# Shaping a minibinder against a pentapeptide repeat protein

The target is a pentapeptide repeat-containing protein from Oceanospirillales: MSASSLLRPLLLPVLGLTLLPNVGSGDETHRIGSCTLEPGTRCTHLAYELKYKDLKHLDLRNSDFSHTSFHGSSLDGSDLRGATLVNAEFDMGSLSGADLRGADLTDAFMSLSRMHRVDLRGATLFNVDLRYAEGAASARLEGARLCNTRLPGGELSHRDCPE

The starting design is a helical minibinder of 84 residues: NENKEKIKKFLEEQGVDIEELKEIEKKSRGNPDFTEAEMQELHEAMEKGGEFFAKLMAKKVKTKEDVREAKILGKKMVLEILRQ

This is the structural model for those sequences.
Amino acid sequence: MSASSLLRPLLLPVLGLTLLPNVGSGDETHRIGSCTLEPGTRCTHLAYELKYKDLKHLDLRNSDFSHTSFHGSSLDGSDLRGATLVNAEFDMGSLSGADLRGADLTDAFMSLSRMHRVDLRGATLFNVDLRYAEGAASARLEGARLCNTRLPGGELSHRDCPE
Amino acid sequence: NENKEKIKKFLEEQGVDIEELKEIEKKSRGNPDFTEAEMQELHEAMEKGGEFFAKLMAKKVKTKEDVREAKILGKKMVLEILRQ
């Protein structure tokens, strides 16, 4: 095929690169240490890089932060729908107004976090203790899955334990 | 209340500036313009309060779970002191 065929594929990849979804290219930096804070990101086992950070109002849908510490960090108003947060730590920080619908919070440490008006509908809360999470009584819990879960009022629920 | 006063006195004896921490805690609840060092100072004071309260309760709490809960309660009381 002629030079026009070569130019077309070459131009398309170049134009495609300039037109690719600009993951992490918002009007502010979303990188902290080794973690790019964007939808679908995988930032697991970070013991300190995400501590004491301003992580408010981020789009973190379907991300994986398993085994990561958010100690002292604010995730207020962030979208964490479908996120995997297994064994994540949120103590001394805040999730107030965060959207955690469908998130997997199995084994997450929530004590001493602020959780005012957090949306936990459809979230998995296995082995989670909400007794000492401030404002957790205002959380939306419809459809949440409960196994070995301490609810904000102190009730221990095994309602949805797998067999 | 009596445990909060004991915790407050302990923190003051450790050199913790309660009035400074009140300002830091207030910032931590809003749109923060505080440094990571300020947040760490607050959280270190809370760790001290938690350890102190767990020690204060040591004769009454025997399991690992009870000790962990006592530490959480001590930290919670530090927050309450700072919000007075």

The site lies in the target's loops, where Tyr52, Met92, Phe109, Leu112 and Tyr132 offer nonpolar surface among polar and charged residues such as Lys51, His71, Arg114, Arg131 and Glu134. All structures and outcomes here are computed predictions, not measurements. Each variant changes the binder's running best, initially the starting design, and is compared with it.

## 1. What happens if we change histidine 43 to glutamine and lysine 75 to leucine?

Computed binding goes down sharply. In the starting binder, His43 rests against the target's Tyr52 and Met92 and hydrogen-bonds to the Met92 backbone, while Lys75 lies against target Met92 and Leu112. The variant cannot be placed reliably, so its contacts are unknown, and either change could be responsible.

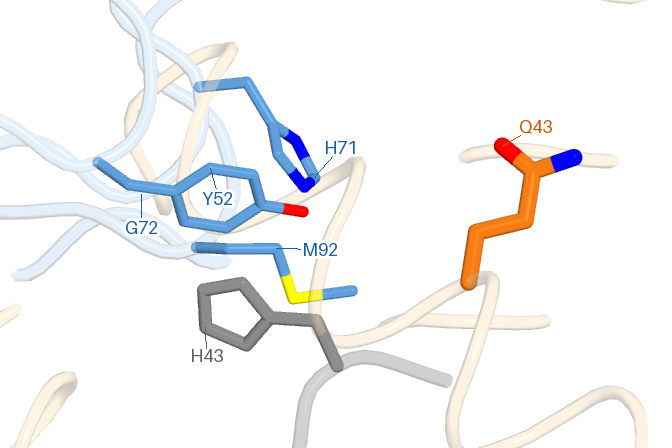
Histidine 43 to glutamine, overlaid on the earlier pose, with the old side chain gray, the new one orange and target Tyr52, His71, Gly72 and Met92 blue. Each close-up shows one of several predicted models, with close polar atoms joined by dashes; the discussion ignores those that don't recur across predictions.

## 2. What about asparagine 31 to glutamine with leucine 73 to phenylalanine?

This variant comes out far behind in the prediction. The binder's loop residue Asn31 only grazes target Lys56, whereas Leu73, in helix 4, sits against target Tyr132. An aromatic ring may fit poorly there, but with paired changes and no dependable pose, that is a guess.

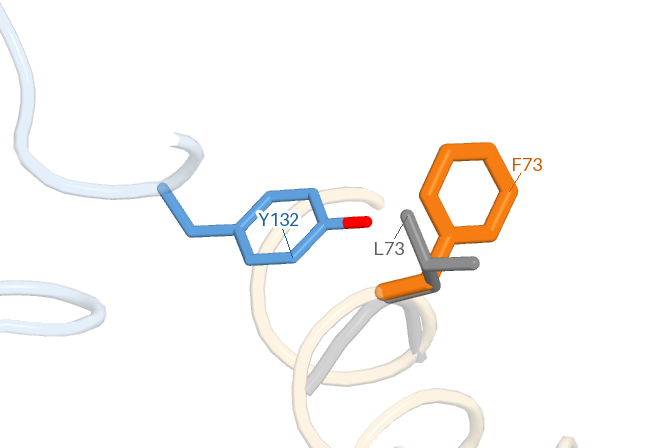
Leucine 73 to phenylalanine beside target Tyr132, overlaid on the earlier pose.

## 3. How does phenylalanine 34 to leucine fare?

The predicted effect is positive, and the variant becomes the running best. In the binder's loop, Phe34 has no consistent partner, but Leu34 settles against target Tyr52, perhaps because the smaller side chain is easier to accommodate. The gain comes even though binder Glu36 loses its contact with Tyr52 and its salt bridge to target Lys53.

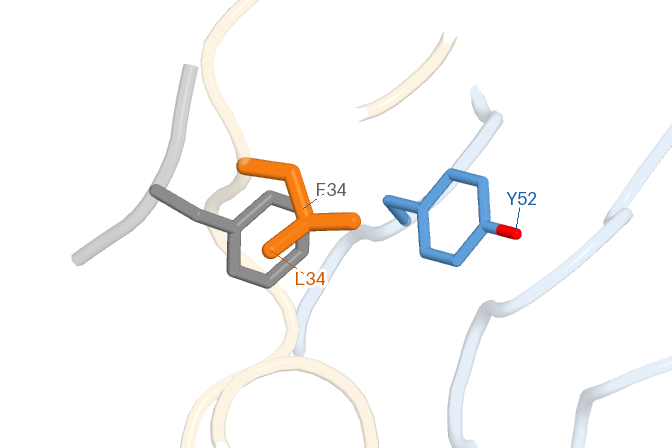
Phenylalanine 34 to leucine beside target Tyr52, with the old binder overlaid on the new pose.

## 4. What follows from proline 32 to leucine and leucine 79 to valine?

The pair is expected to reduce affinity greatly. Beforehand, the binder's loop presses Pro32 against target Tyr52, Lys53 and Asp54, and helix 4 brings Leu79 onto target Met92. The shorter valine might fail to reach, or the loop might loosen, but the variant yields no trustworthy pose to tell us.

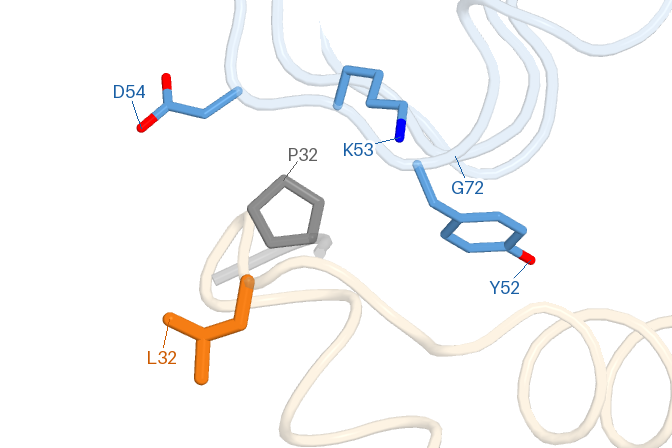
Proline 32 to leucine near target Tyr52, Lys53, Asp54 and Gly72, overlaid on the earlier pose.

## 5. What do arginine 29 to glutamate and glutamate 69 to serine do?

Computed binding goes down. In binder helix 2, Glu29 keeps the arginine's contact with target Arg114 and adds a salt bridge. In helix 4, however, Glu69 forms a salt bridge with target Arg131 and a hydrogen bond with target Tyr132, and Ser69 hardly reaches either. That loss plausibly outweighs the gains, which include binder Leu79 meeting target Leu112.

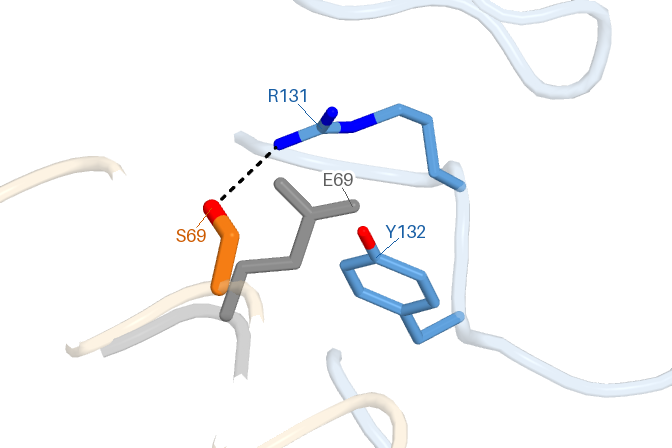
Glutamate 69 to serine beside target Arg131 and Tyr132.

## 6. And if glutamate 69 to serine comes with methionine 46 to histidine?

The predicted effect is strongly negative. In binder helix 3, His46 lies against target Met92 as the methionine does, while Ser69 again gives up the bonds to target Arg131 and Tyr132. Binder Leu42 and Lys75 also slip off target Met92 and Leu112, respectively, although binder Glu65 gains a salt bridge to target Arg150. Suspicion falls on the serine, but neither pairing isolates it.

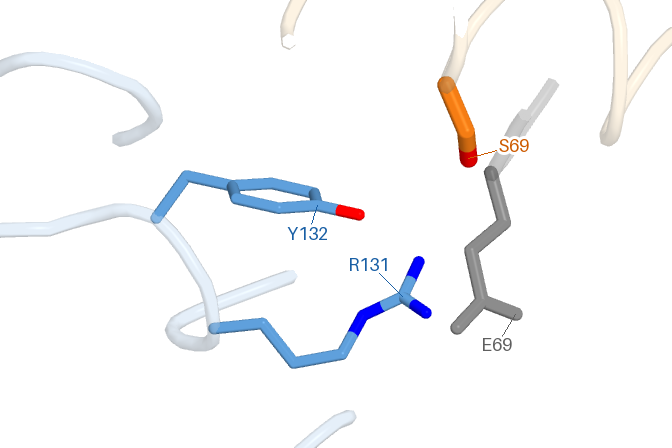
Glutamate 69 to serine in this variant, with target Arg131 and Tyr132.

## 7. Where do serine 28 to valine and histidine 43 to glutamate lead?

The variant comes out ahead in the prediction, and both changes join Leu34 in the running best. Binder Val28 keeps the serine's contact with target Tyr52 and also reaches Gly72. In helix 3, His43 has no consistent partner by this stage, whereas Glu43 forms a salt bridge with target Lys51 and hydrogen-bonds to target Tyr52 and His71. The backbone of binder Gly30 also bonds to target Lys56. A carboxylate seems well suited to the cluster of hydrogen-bond donors around Tyr52, though the valine may share the credit.

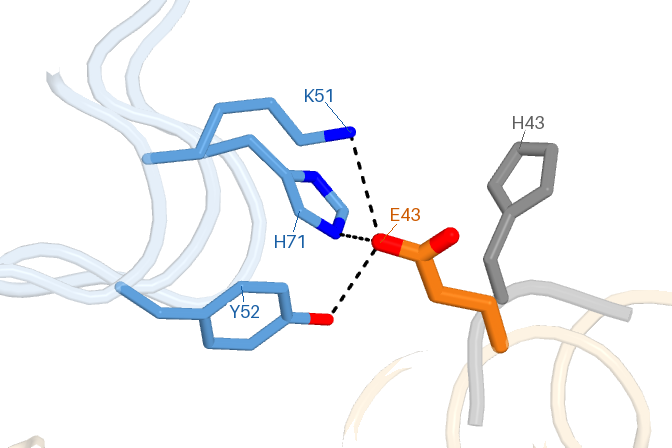
Histidine 43 to glutamate among target Lys51, Tyr52 and His71.

## 8. What should we expect from arginine 29 to glutamate with glutamate 65 to aspartate?

Together they are expected to reduce affinity. Binder Glu29 again adds a salt bridge to target Arg114, and position 65 in helix 4 has no lasting contact with either side chain. Binder Glu43 shifts its packing from target Tyr52 to His71. These contacts do not clearly explain the decline, and a new salt bridge evidently guarantees nothing.

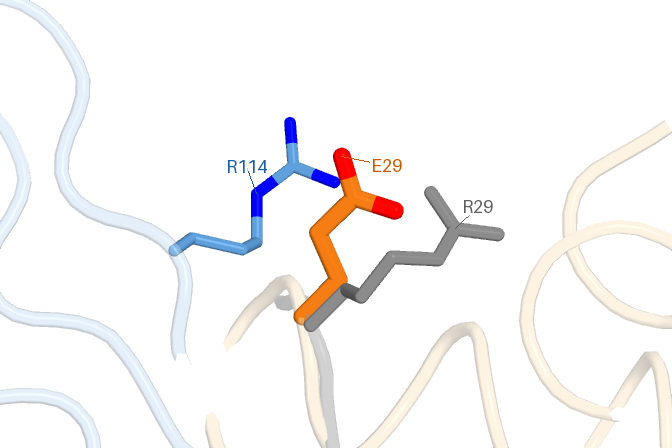
Arginine 29 to glutamate beside target Arg114.

## 9. How about glutamate 65 to aspartate with lysine 76 to arginine?

Computed binding is essentially unchanged, so the running best stays. Binder position 65 still has no regular partner, and Arg76, also in helix 4, leans on target Leu112 as the lysine does. Both side chains have a long nonpolar stem, which may be all this contact needs.

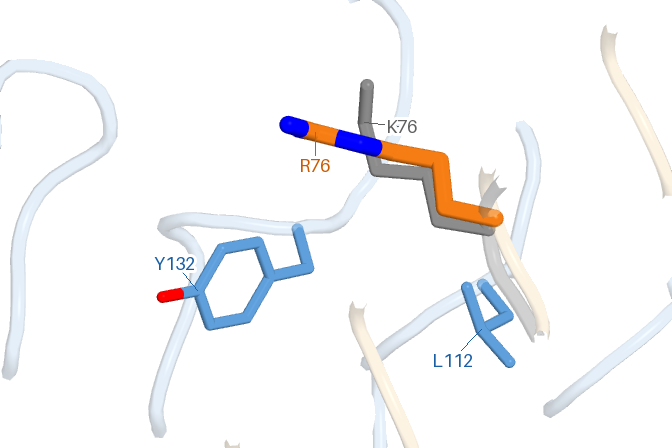
Lysine 76 to arginine near target Leu112 and Tyr132.

## 10. What does leucine 42 to glutamate do?

The predicted effect is neutral, and the change is not kept. In binder helix 3, Glu42 retains the leucine's contact with target Met92 and adds hydrogen bonds to target Tyr52 and His71. Meanwhile, binder Glu43 loses its own bond to His71. The neighboring carboxylates may be competing for the same donor.

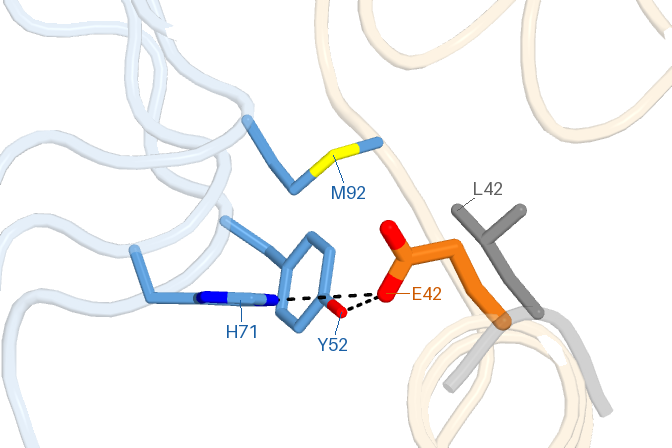
Leucine 42 to glutamate among target Tyr52, His71 and Met92.

## 11. What comes of leucine 42 to isoleucine and glutamate 43 to alanine?

The prediction puts this variant far behind. Alanine cannot reproduce the bonds from binder Glu43 to target Lys51, Tyr52 and His71, and isoleucine reshapes the side chain that meets target Met92. No reliable pose emerges to show the new contacts.

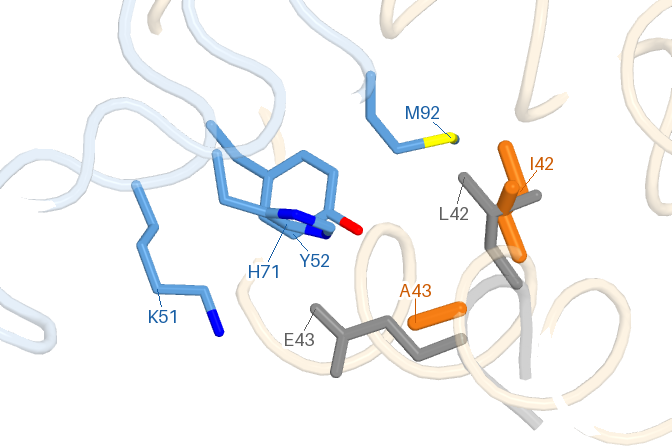
Leucine 42 to isoleucine and glutamate 43 to alanine near target Lys51, Tyr52, His71 and Met92, overlaid on the earlier pose.

## 12. And glutamate 43 to alanine alone?

Computed binding goes down steeply. Binder Ala43 holds none of the glutamate's contacts with target Lys51, Tyr52 and His71, and binder Arg29 leaves target Arg114. Here the change is isolated, so Glu43 clearly matters to the prediction, most likely through its carboxylate. Its loss could also account for the previous result.

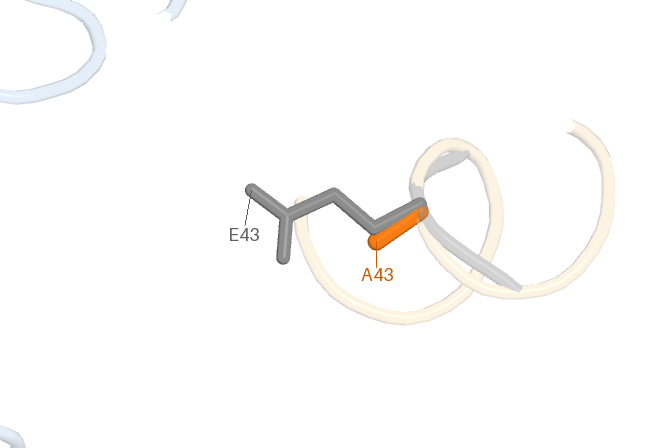
Glutamate 43 to alanine, with the old binder overlaid on the new pose and no target residue near enough to draw.

## 13. What if proline 32 to phenylalanine accompanies glutamate 43 to alanine?

The predicted effect is large and negative. The binder shifts: position 32 leaves target Tyr52, Lys53 and Asp54 for Leu112, Tyr132, Ala133 and Glu134, and Ala43 rests on target Met92 without the glutamate's polar bonds. Binder Lys75 gains a salt bridge to target Asp91, but binder Ile72 loses target Leu112. The new contacts apparently cannot replace those given up.

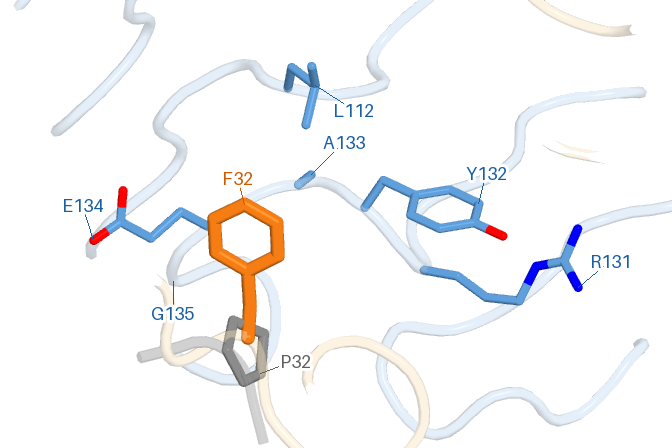
Proline 32 to phenylalanine near target Leu112, Tyr132, Ala133 and Glu134, with the old binder overlaid on the new pose.

## 14. How does isoleucine 72 to phenylalanine turn out?

This change is expected to reduce affinity by a wide margin. From binder helix 4, Ile72 nestles among target Phe109, Ser111, Leu112 and Tyr132, whereas Phe72 touches only Phe109. Both are hydrophobic, so shape is the likely reason: a compact, branched side chain fits where a broad, flat ring does not.

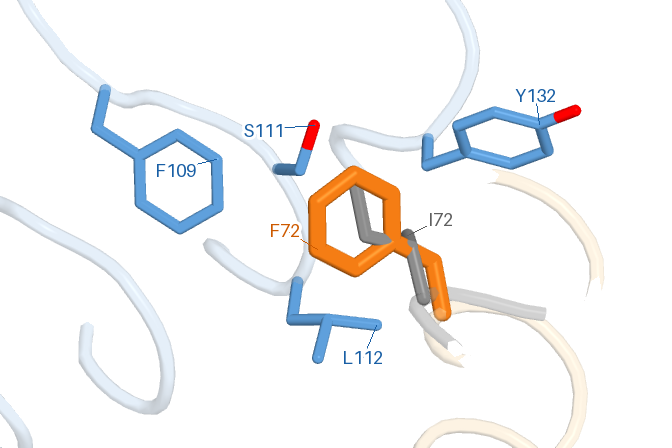
Isoleucine 72 to phenylalanine with target Phe109, Ser111, Leu112 and Tyr132.

## 15. What happens with proline 32 to glutamate and glutamate 43 to aspartate?

Computed binding goes up, and both changes are kept. Binder Asp43 loses the salt bridge to target Lys51 but preserves the hydrogen bonds to Tyr52 and His71 and lies against both rings. Binder Glu32 gives up the proline's contacts without finding stable new ones, and binder Arg29 and Gly30 release target Arg114 and Lys56. The shorter acid may fit more snugly, but the contacts do not fully explain the gain, and neither change is tested alone.

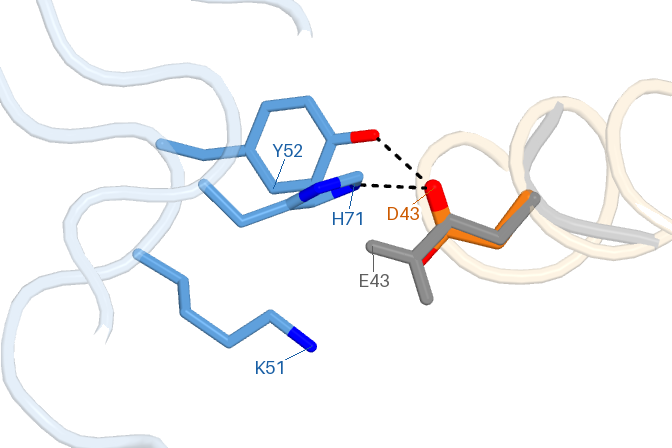
Glutamate 43 to aspartate near target Lys51, Tyr52 and His71, with the old binder overlaid on the new pose.

## What does this target want from a binder?

The best design overall is variant 15, which carries Val28, Glu32, Leu34 and Asp43 and comes out far ahead of the start in the prediction: NENKEKIKKFLEEQGVDIEELKEIEKKVRGNEDLTEAEMQELDEAMEKGGEFFAKLMAKKVKTKEDVREAKILGKKMVLEILRQ

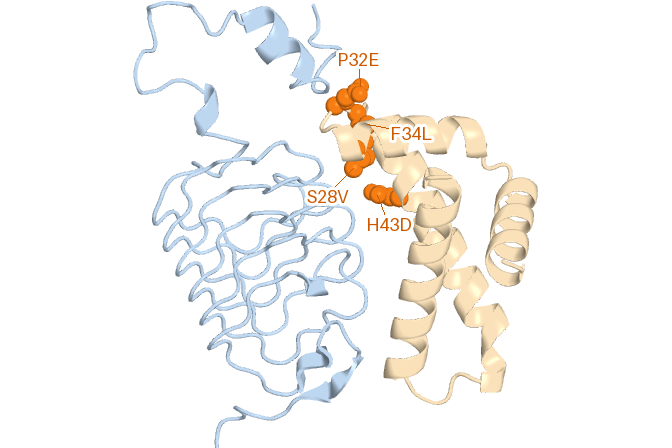
The final complex, with the target pale blue, the binder pale orange and the side chains that differ from the start as orange spheres.

The predictions favor an acidic side chain at binder position 43 that hydrogen-bonds to target Tyr52 and His71, while the salt bridge to Lys51 appears dispensable. They also favor modest nonpolar side chains around Tyr52, supplied by binder Val28, Leu34 and Met39, of which only Leu34 is tested alone.

In binder helix 4, the favored design keeps Ile72 among target Phe109, Ser111, Leu112 and Tyr132, with Leu73 against that tyrosine and Glu69 bonded to target Arg131 and Tyr132. Binder Leu42, Met46 and Leu79 cover target Met92, binder Lys75 and Lys76 lie on target Leu112, and binder Arg83 pairs with target Glu134. Glutamate at 42 and arginine at 76 appear tolerated.

The predictions argue most directly against alanine at 43 and phenylalanine at 72. Serine at 69 and glutamate at 29 also look unfavorable, as do phenylalanine at 73, leucine at 75, valine at 79 and large hydrophobic residues at 32, although each is seen only alongside another change.